User: The target is a lipocalin/cytosolic fatty-acid binding domain-containing protein.

Target sequence: MTSTEMKAVKGLDLERYMGRWYEIASFPSRFQPKDGVDTRATYTLNPDGTVHVLNETWNGGKRGFIQGSAYKADPKSDEAKLKVKFFVPPFLPVIPVTGDYWVLYIDPEYQHAVIGQPSRSYLWILSRTAHMEEETYKQLVEKAVEEGYDVSKLHKTPQSDTPPESNTAPDDTKGVWWLKSIFGK

Starting binder sequence: MTLKEMLDKIREYVKTDKEFRELFKAFMGLDDDFDIDEFTEENFLKEYGLDGFLISGLKAMVEREERKKAQ

Predicted starting complex, target first:
């Protein structure tokens, strides 16, 4: 393996990082529907310093969502290295999953971010707005390449011109698992 | 617990415990016709690599089953 030690940004202002982030592109994932659109995350800082995580996606006109929590892996470090925890699958949430969430890039205005982890199994390109200019996208993808990612696996996430609204009552609490398994052909 | 140890336990528990099999099937998004004997370390690494979210969930399933059996 060509080893590039992955570097998380330092001094991330976690309060500024909170709020909504639209997914511009990601690697295909067992935790997201294959045909999901308008995928986005909303982060809220809890009083205890942890982060409430709401991930939303739409598939076939139905809203799916999952809630979790995030926290600094090392509270004494200034590196933007978090752990994120969910209970899955969304329709039977009895299995905790925890993974690494490293902010690899954030622009000075906190409008665009690149998220990954050392295994390089997951990659997210995030934006405060649902659409991203192509030149900006290319620059963010270049950041991922610099951190050792194979970006040929990136899929751009379809985003509506007018992002859908969350319902005040849940429409659908199920997630949609789409990852094909070689075990169940 | 090593990846191999985890997968060996999963194969055993899927074959011997119907509740575990259904939970594993739901977690992995599998149909009833999956072949658990193909759930080897070699195939896992080829398909998923060292996927931290996936591995953490599978470890949690194994640990949950072992707590139940220790009662």
């Amino acid at each position: 393996m060509t080893s590039t030690e992955m570097k998380a940004v330092k001094g991330l202002d976690l309060e500024r990082y909170m709020g909504r982030w639209y997914e511009i592109a990601s690697f295909p994932s067992r935790f997201q529907p294959k045909d999901g659109v308008d995928t986005r995350a909303t982060y809220t800082l809890n009083p205890d310093g942890t982060v409430h995580v709401l991930n939303e996606t739409w598939n076939g006109g139905k809203r799916g969502f999952i809630q979790g929590s995030a926290y600094k892996a090392d509270p004494k470090s200034d590196e933007a290295k978090l752990k994120v925890k969910f209970f899955v699958p969304p329709f039977l949430p009895v299995i905790p999953v925890t993974g690494d969430y490293w902010v690899l890039y954030i622009d000075p205005e906190y409008q665009h971010a690149v998220i990954g982890q050392p295994s390089r199994s997951y990659l997210w390109i995030l934006s405060r707005t649902a659409h991203m200019e192509e030149e900006t996208y290319k620059q963010l993808v270049e950041k991922a390449v610099e951190e050792g990612y194979d970006v040929s696996k990136l899929h751009k996430t379809p985003q509506s011109d007018t992002p859908p609204e969350s319902n005040t009552a849940p429409d659908d609490t199920k997630g949609v698992w789409w990852l094909k398994s070689i075990f169940g052909k | 617990m090593t990846l191999k140890e985890m997968l060996d336990k999963i194969r055993e528990y899927v074959k011997t415990d119907k509740e575990f099999r259904e939970l594993f099937k739901a977690f992995m998004g599998l149909d009833d016709d999956f072949d658990i004997d193909e759930f080897t370390e070699e195939n896992f690494l080829k398909e998923y690599g060292l996927d931290g979210f996936l591995i953490s969930g599978l470890k949690a399933m194994v640990e949950r089953e072992e707590r139940k059996k220790a009662q």

Model: All the structures and effects discussed here are computed, not measured.

User: Would the F53M+A60Y variant outcompete the starting binder for the target?

Model: Yes, it is predicted to, and it becomes the baseline. In the binder's fourth helix, Met53 keeps the phenylalanine's contacts with target Phe31, Gly99 and Tyr122 but gives up Phe86, Val97 and Thr98. Tyr60 covers target Ile95 and Pro96, where alanine reached only Pro96. Backbone hydrogen bonds to target Arg30 and Trp178 also appear. The added nonpolar cover may help, though either mutation could be responsible.

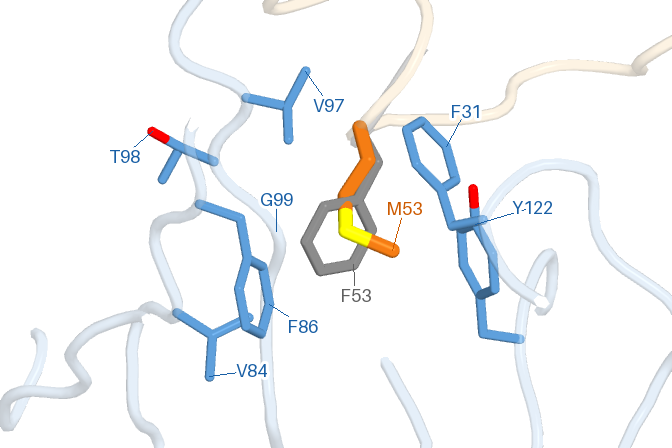
F53M among target Phe31, Phe86, Val97 and Tyr122, with the old side chain gray, the new one orange and target residues blue. Dashes in these pictures mark polar contacts in a single prediction; only those that persist from model to model count as bonds in the text.

User: Does L30I+M61A strengthen or weaken the complex?

Model: It is predicted to weaken it. The binder's loop residue Leu30 rests against target Ser181 and Ile182, and its Met61 against target Ile95; neither replacement holds a steady contact. Backbone hydrogen bonds to target Trp178 go too. Lost packing at either site could explain the decline.

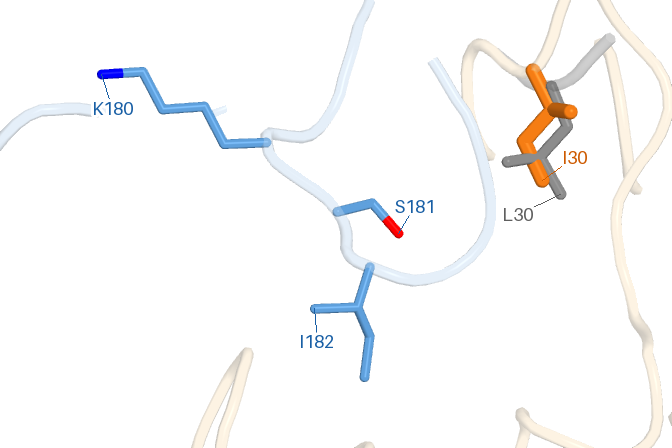
L30I beside target Ser181 and Ile182.

User: If we introduce F39L+F44Y, should we expect the binder to improve?

Model: No, expect no meaningful change, so the baseline stays. Binder Leu39 keeps target Phe183 but lets go of Ile182, while Tyr44 loses the phenylalanine's faint touch on Phe183. These contacts seem to matter little.

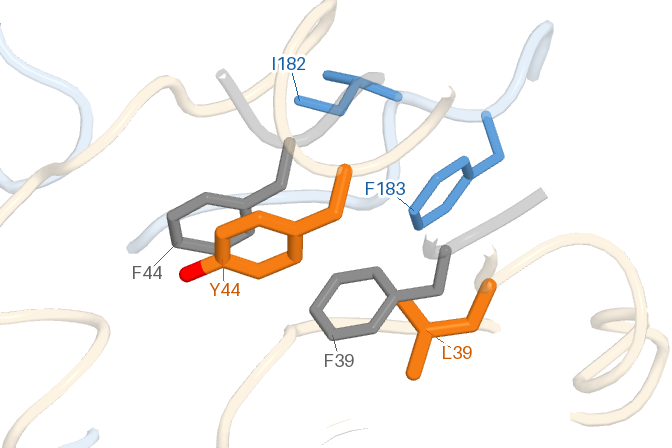
F39L and F44Y near target Ile182 and Phe183.

User: Where does A26L+L50M land relative to the baseline?

Model: Above it in the predictions, so both mutations carry forward. In the binder's second helix, Leu26 keeps alanine's backbone hydrogen bond to target Trp178 and adds packing against Pro89 and Phe91. Binder Met50 only grazes target Ser119 and Ser121, as leucine did. Some contacts with target Trp178, Ser181 and Ile182 disappear elsewhere, but the new hydrophobic packing plausibly outweighs them.

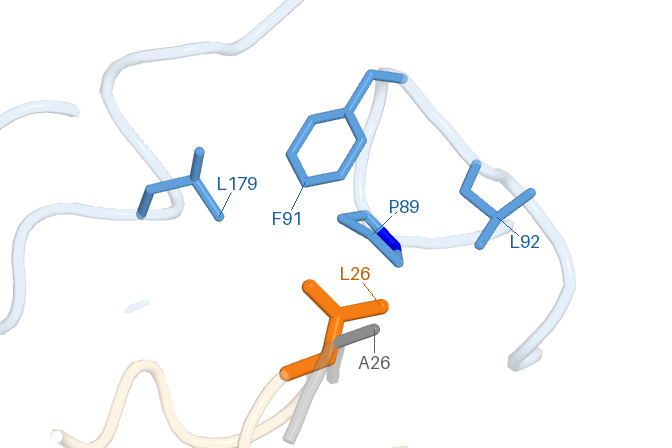
A26L beside target Pro89, Phe91 and Leu92.

User: Can L26E+Y48H be regarded as beneficial for engaging the target?

Model: No, it is predicted to be detrimental. Binder Glu26 loses target Pro89 and the backbone hydrogen bond, and merely brushes Phe91 and Trp178. Binder position 48 stays marginal, near target Ser121, with either side chain. A charge facing a nonpolar patch is the likelier problem.

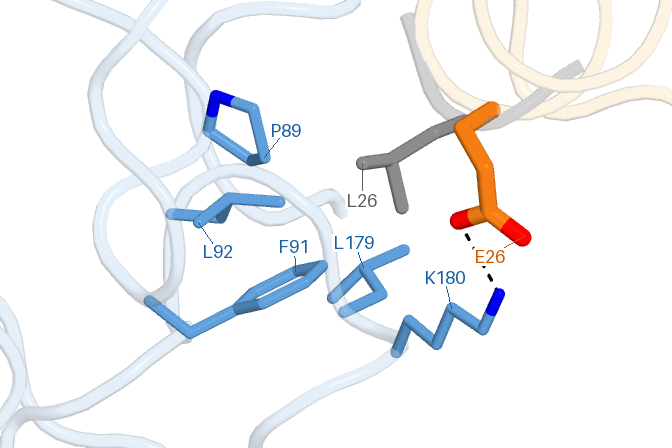
L26E near target Pro89 and Phe91.

User: Would G29Q+L54V outcompete the baseline?

Model: Yes, plausibly it would, and it becomes the new baseline. The binder's loop glycine hardly meets the target, whereas Gln29 hydrogen-bonds to the backbone of target Arg30 and lies against Trp178 and Ser181. Binder Val54 retains leucine's contact with target Phe31, and Met53 picks up target Thr98. Although binder Phe27 loses its backbone bond to Arg30, glutamine's reach and polar tip may account for the gain.

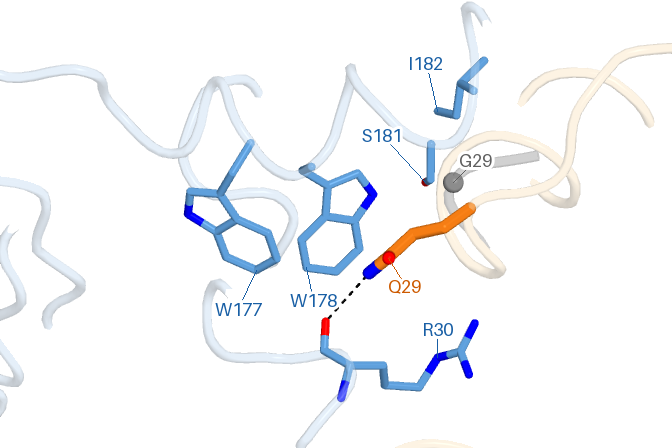
G29Q among target Arg30, Trp178 and Ser181.

User: Does L26V+D51L strengthen or weaken the complex?

Model: It weakens it greatly in the predictions. The shorter binder Val26 keeps target Pro89 but loses Phe91 and the backbone bond to Trp178. In a binder loop, Leu51 still sits against target Ser121 and Tyr122 but cannot make aspartate's hydrogen bond to Tyr122. A new salt bridge from binder Glu47 to target Arg30 apparently fails to compensate.

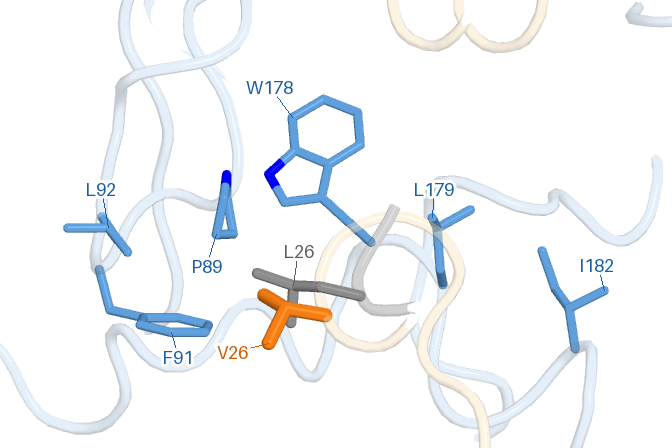
L26V near target Pro89, Phe91 and Trp178.

User: If we introduce L30I+Y60E, should we expect an improvement?

Model: No, expect a decline. Binder position 30 only skims target Ile182, before and after. Binder Glu60 keeps target Pro96 but loses Ile95, and Met53 slips off target Thr98. Replacing a ring with a charge over this hydrophobic stretch is the more likely cause.

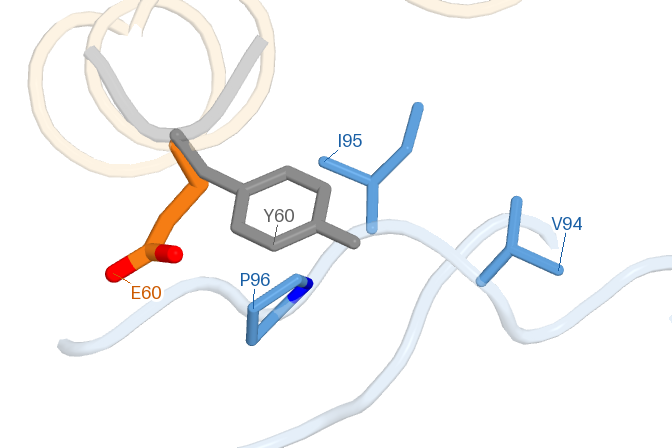
Y60E beside target Ile95 and Pro96.

User: Where does V54I+Y60A land relative to the baseline?

Model: Below it, as modelled. Binder Ile54 adds target Arg30 to its Phe31 contact, but Ala60 reaches only target Pro96, and binder Met53 again leaves Thr98. Neither alanine nor glutamate at 60 reaches Ile95, which suggests that the ring's coverage matters.

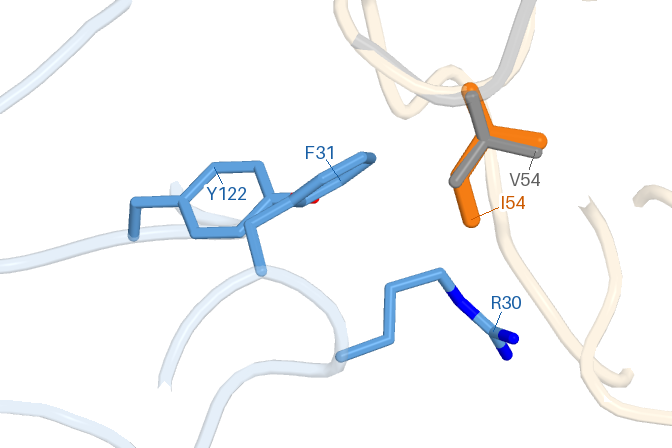
V54I near target Arg30, Phe31 and Tyr122.

User: Can L23Q+Q29M be regarded as beneficial?

Model: No, the predicted effect is detrimental. Binder Gln23 still meets target Ile95, but puts a polar group against a hydrophobic side chain. Binder Met29 fits against target Arg30, Trp178 and Ser181 yet lacks glutamine's hydrogen bond to the Arg30 backbone. Either mismatch could be costly.

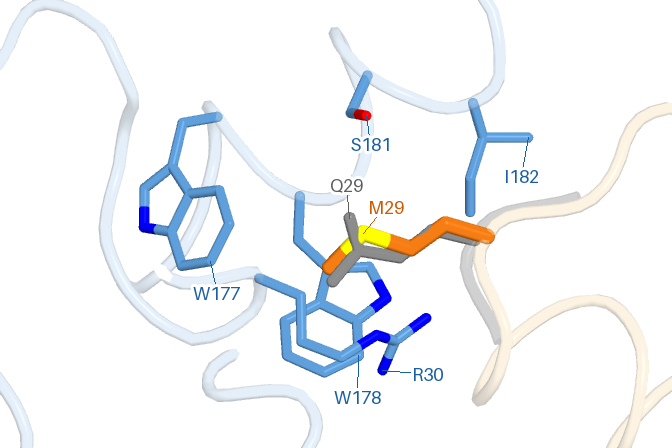
Q29M among target Arg30, Trp178 and Ser181.

User: Would L30Y+Y60F outcompete the baseline?

Model: Plausibly not; they look evenly matched, and the baseline stays. Binder Phe60 covers target Ile95 and Pro96 as tyrosine does, suggesting that the ring matters and the hydroxyl is dispensable. Binder Tyr30, like leucine, scarcely reaches target Ile182.

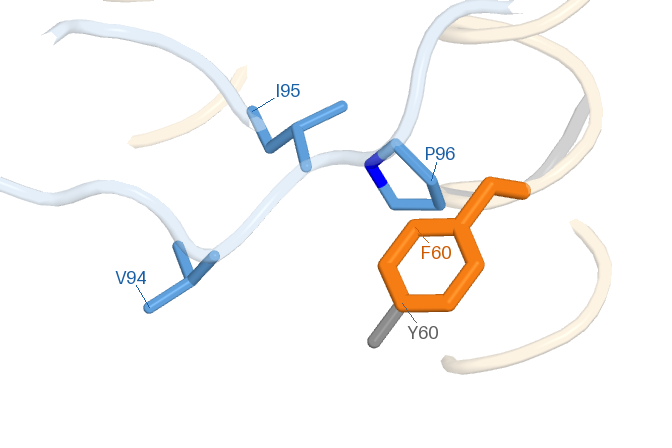
Y60F beside target Ile95 and Pro96.

User: Does S56H+M61A strengthen or weaken the complex?

Model: It is predicted to weaken it severely, with no reliable placement of the binder and thus no new contacts to interpret. In the baseline, binder Ser56 sits against target Thr98 and hydrogen-bonds to its backbone, while Met61 leans on target Ile95. Histidine may be too bulky for serine's spot, and alanine too short to replace methionine.

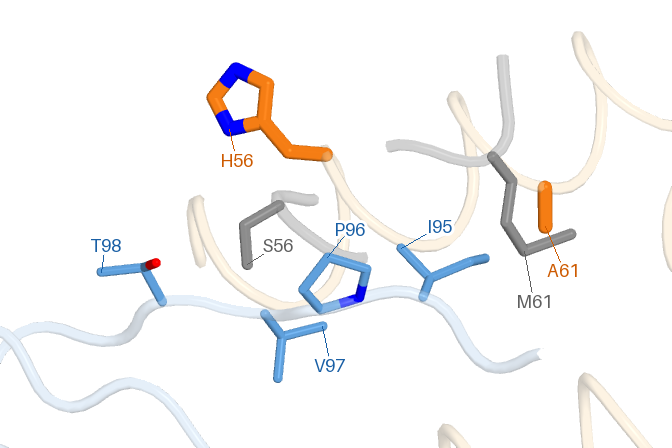
S56H and M61A by target Ile95, Pro96, Val97 and Thr98.

User: If we introduce L30I+D51E, should we expect an improvement?

Model: No, expect a steep decline, which the contacts do not explain. Binder Glu51 preserves the packing with target Ser121 and Tyr122 and the hydrogen bond to Tyr122, and Ile30 remains at the fringe of target Ile182. Glutamate's extra length might strain the loop, though L30I could contribute.

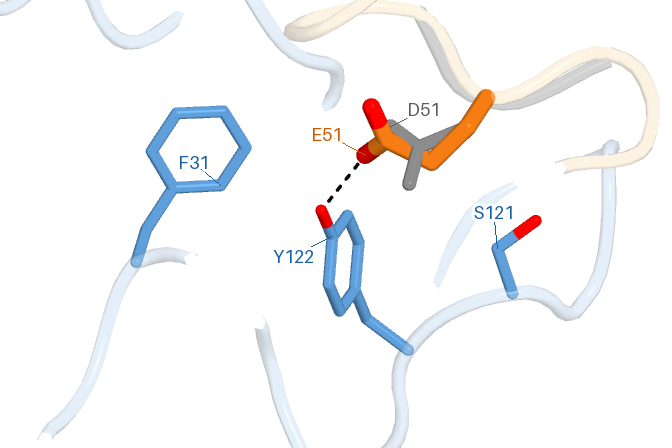
D51E beside target Ser121 and Tyr122.

User: Where does L23E+D51N land relative to the baseline?

Model: Far below it in the predictions. Binder Glu23 brings a charge against target Ile95. Binder Asn51 keeps the hydrogen bond to target Tyr122 but loses Ser121, and binder Leu26 lets go of target Pro89 and Trp178. Leucine, glutamate and asparagine at 51 all accompany large drops, hinting that aspartate's size and charge both count, though none is tested alone.

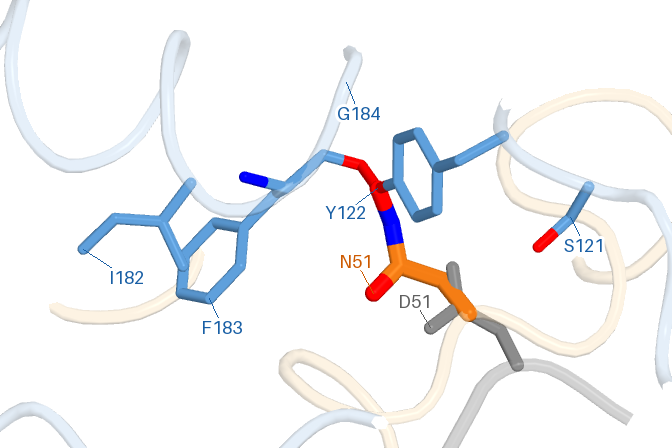
D51N near target Ser121 and Tyr122.

User: Can L26R+F27M be regarded as beneficial?

Model: No, it is predicted to be highly detrimental. Binder Arg26 retains only target Phe91, losing Pro89 and the bond to Trp178. Binder Phe27 nestles among target Phe31, Val88, Ile95 and Val97, whereas Met27 holds only Ile95. The binder shifts position and its Met28 loses a backbone bond to target Arg30, suggesting that this hydrophobic pair helps seat the second helix.

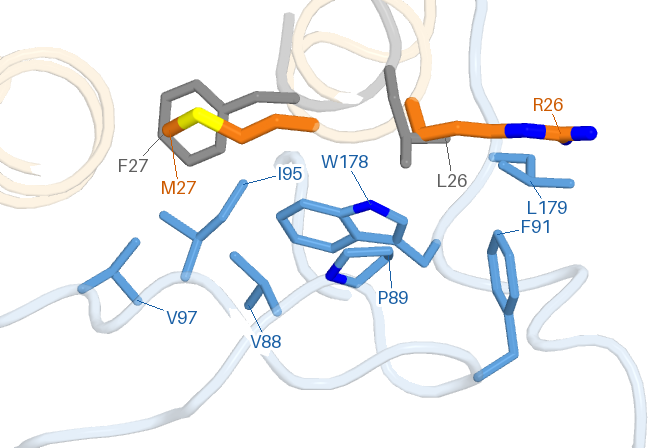
L26R and F27M among target Val88, Pro89, Phe91, Ile95 and Val97.

User: Which design comes out best overall?

Model: The one carrying A26L+G29Q+L50M+F53M+L54V+A60Y. It is predicted to be far better than the start, with a confidently modelled interface.

Final binder sequence: MTLKEMLDKIREYVKTDKEFRELFKLFMQLDDDFDIDEFTEENFLKEYGMDGMVISGLKYMVEREERKKAQ

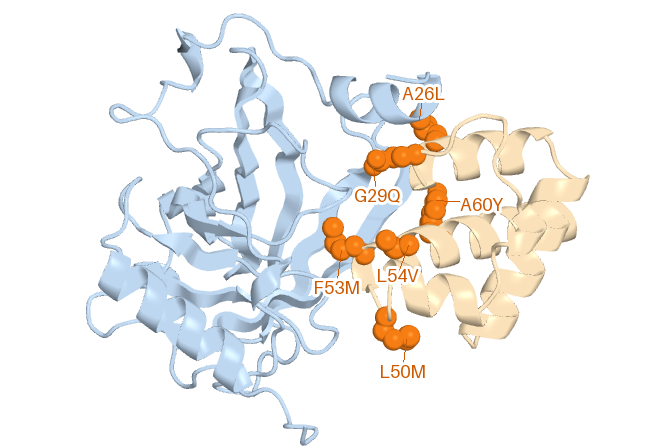
The whole final complex, with the target pale blue, the binder pale orange and side chains that differ from the start as orange spheres.

User: What does this target want from a binder?

Model: The predictions favor broad hydrophobic cover with a few well-placed hydrogen bonds, though the paired mutations leave each position's share uncertain.

On the binder's second helix, they favor Leu23 against target Ile95, Leu26 against Pro89 and Phe91, and Phe27 among Phe31, Val88, Ile95 and Val97. On its fourth helix, they favor Met53 between target Phe31 and Tyr122, Val54 against Phe31, tyrosine or phenylalanine at 60 over Ile95 and Pro96, and Met61 against Ile95.

The favored polar partners are binder Gln29 for the target's Arg30 backbone, Asp51 for its Tyr122, and the small Ser56 for its Thr98 backbone. The binder's own backbone adds bonds from position 26 to target Trp178 and from 28 to Arg30.

Binder positions 39 and 44 look tolerant of the conservative swaps tried. The predictions argue against polar or charged residues at 23, charges at 26 or 60, shrinking 26, 60 or 61, losing the ring at 27, bulk at 56, isoleucine at 30, and replacing Asp51, even with a close relative.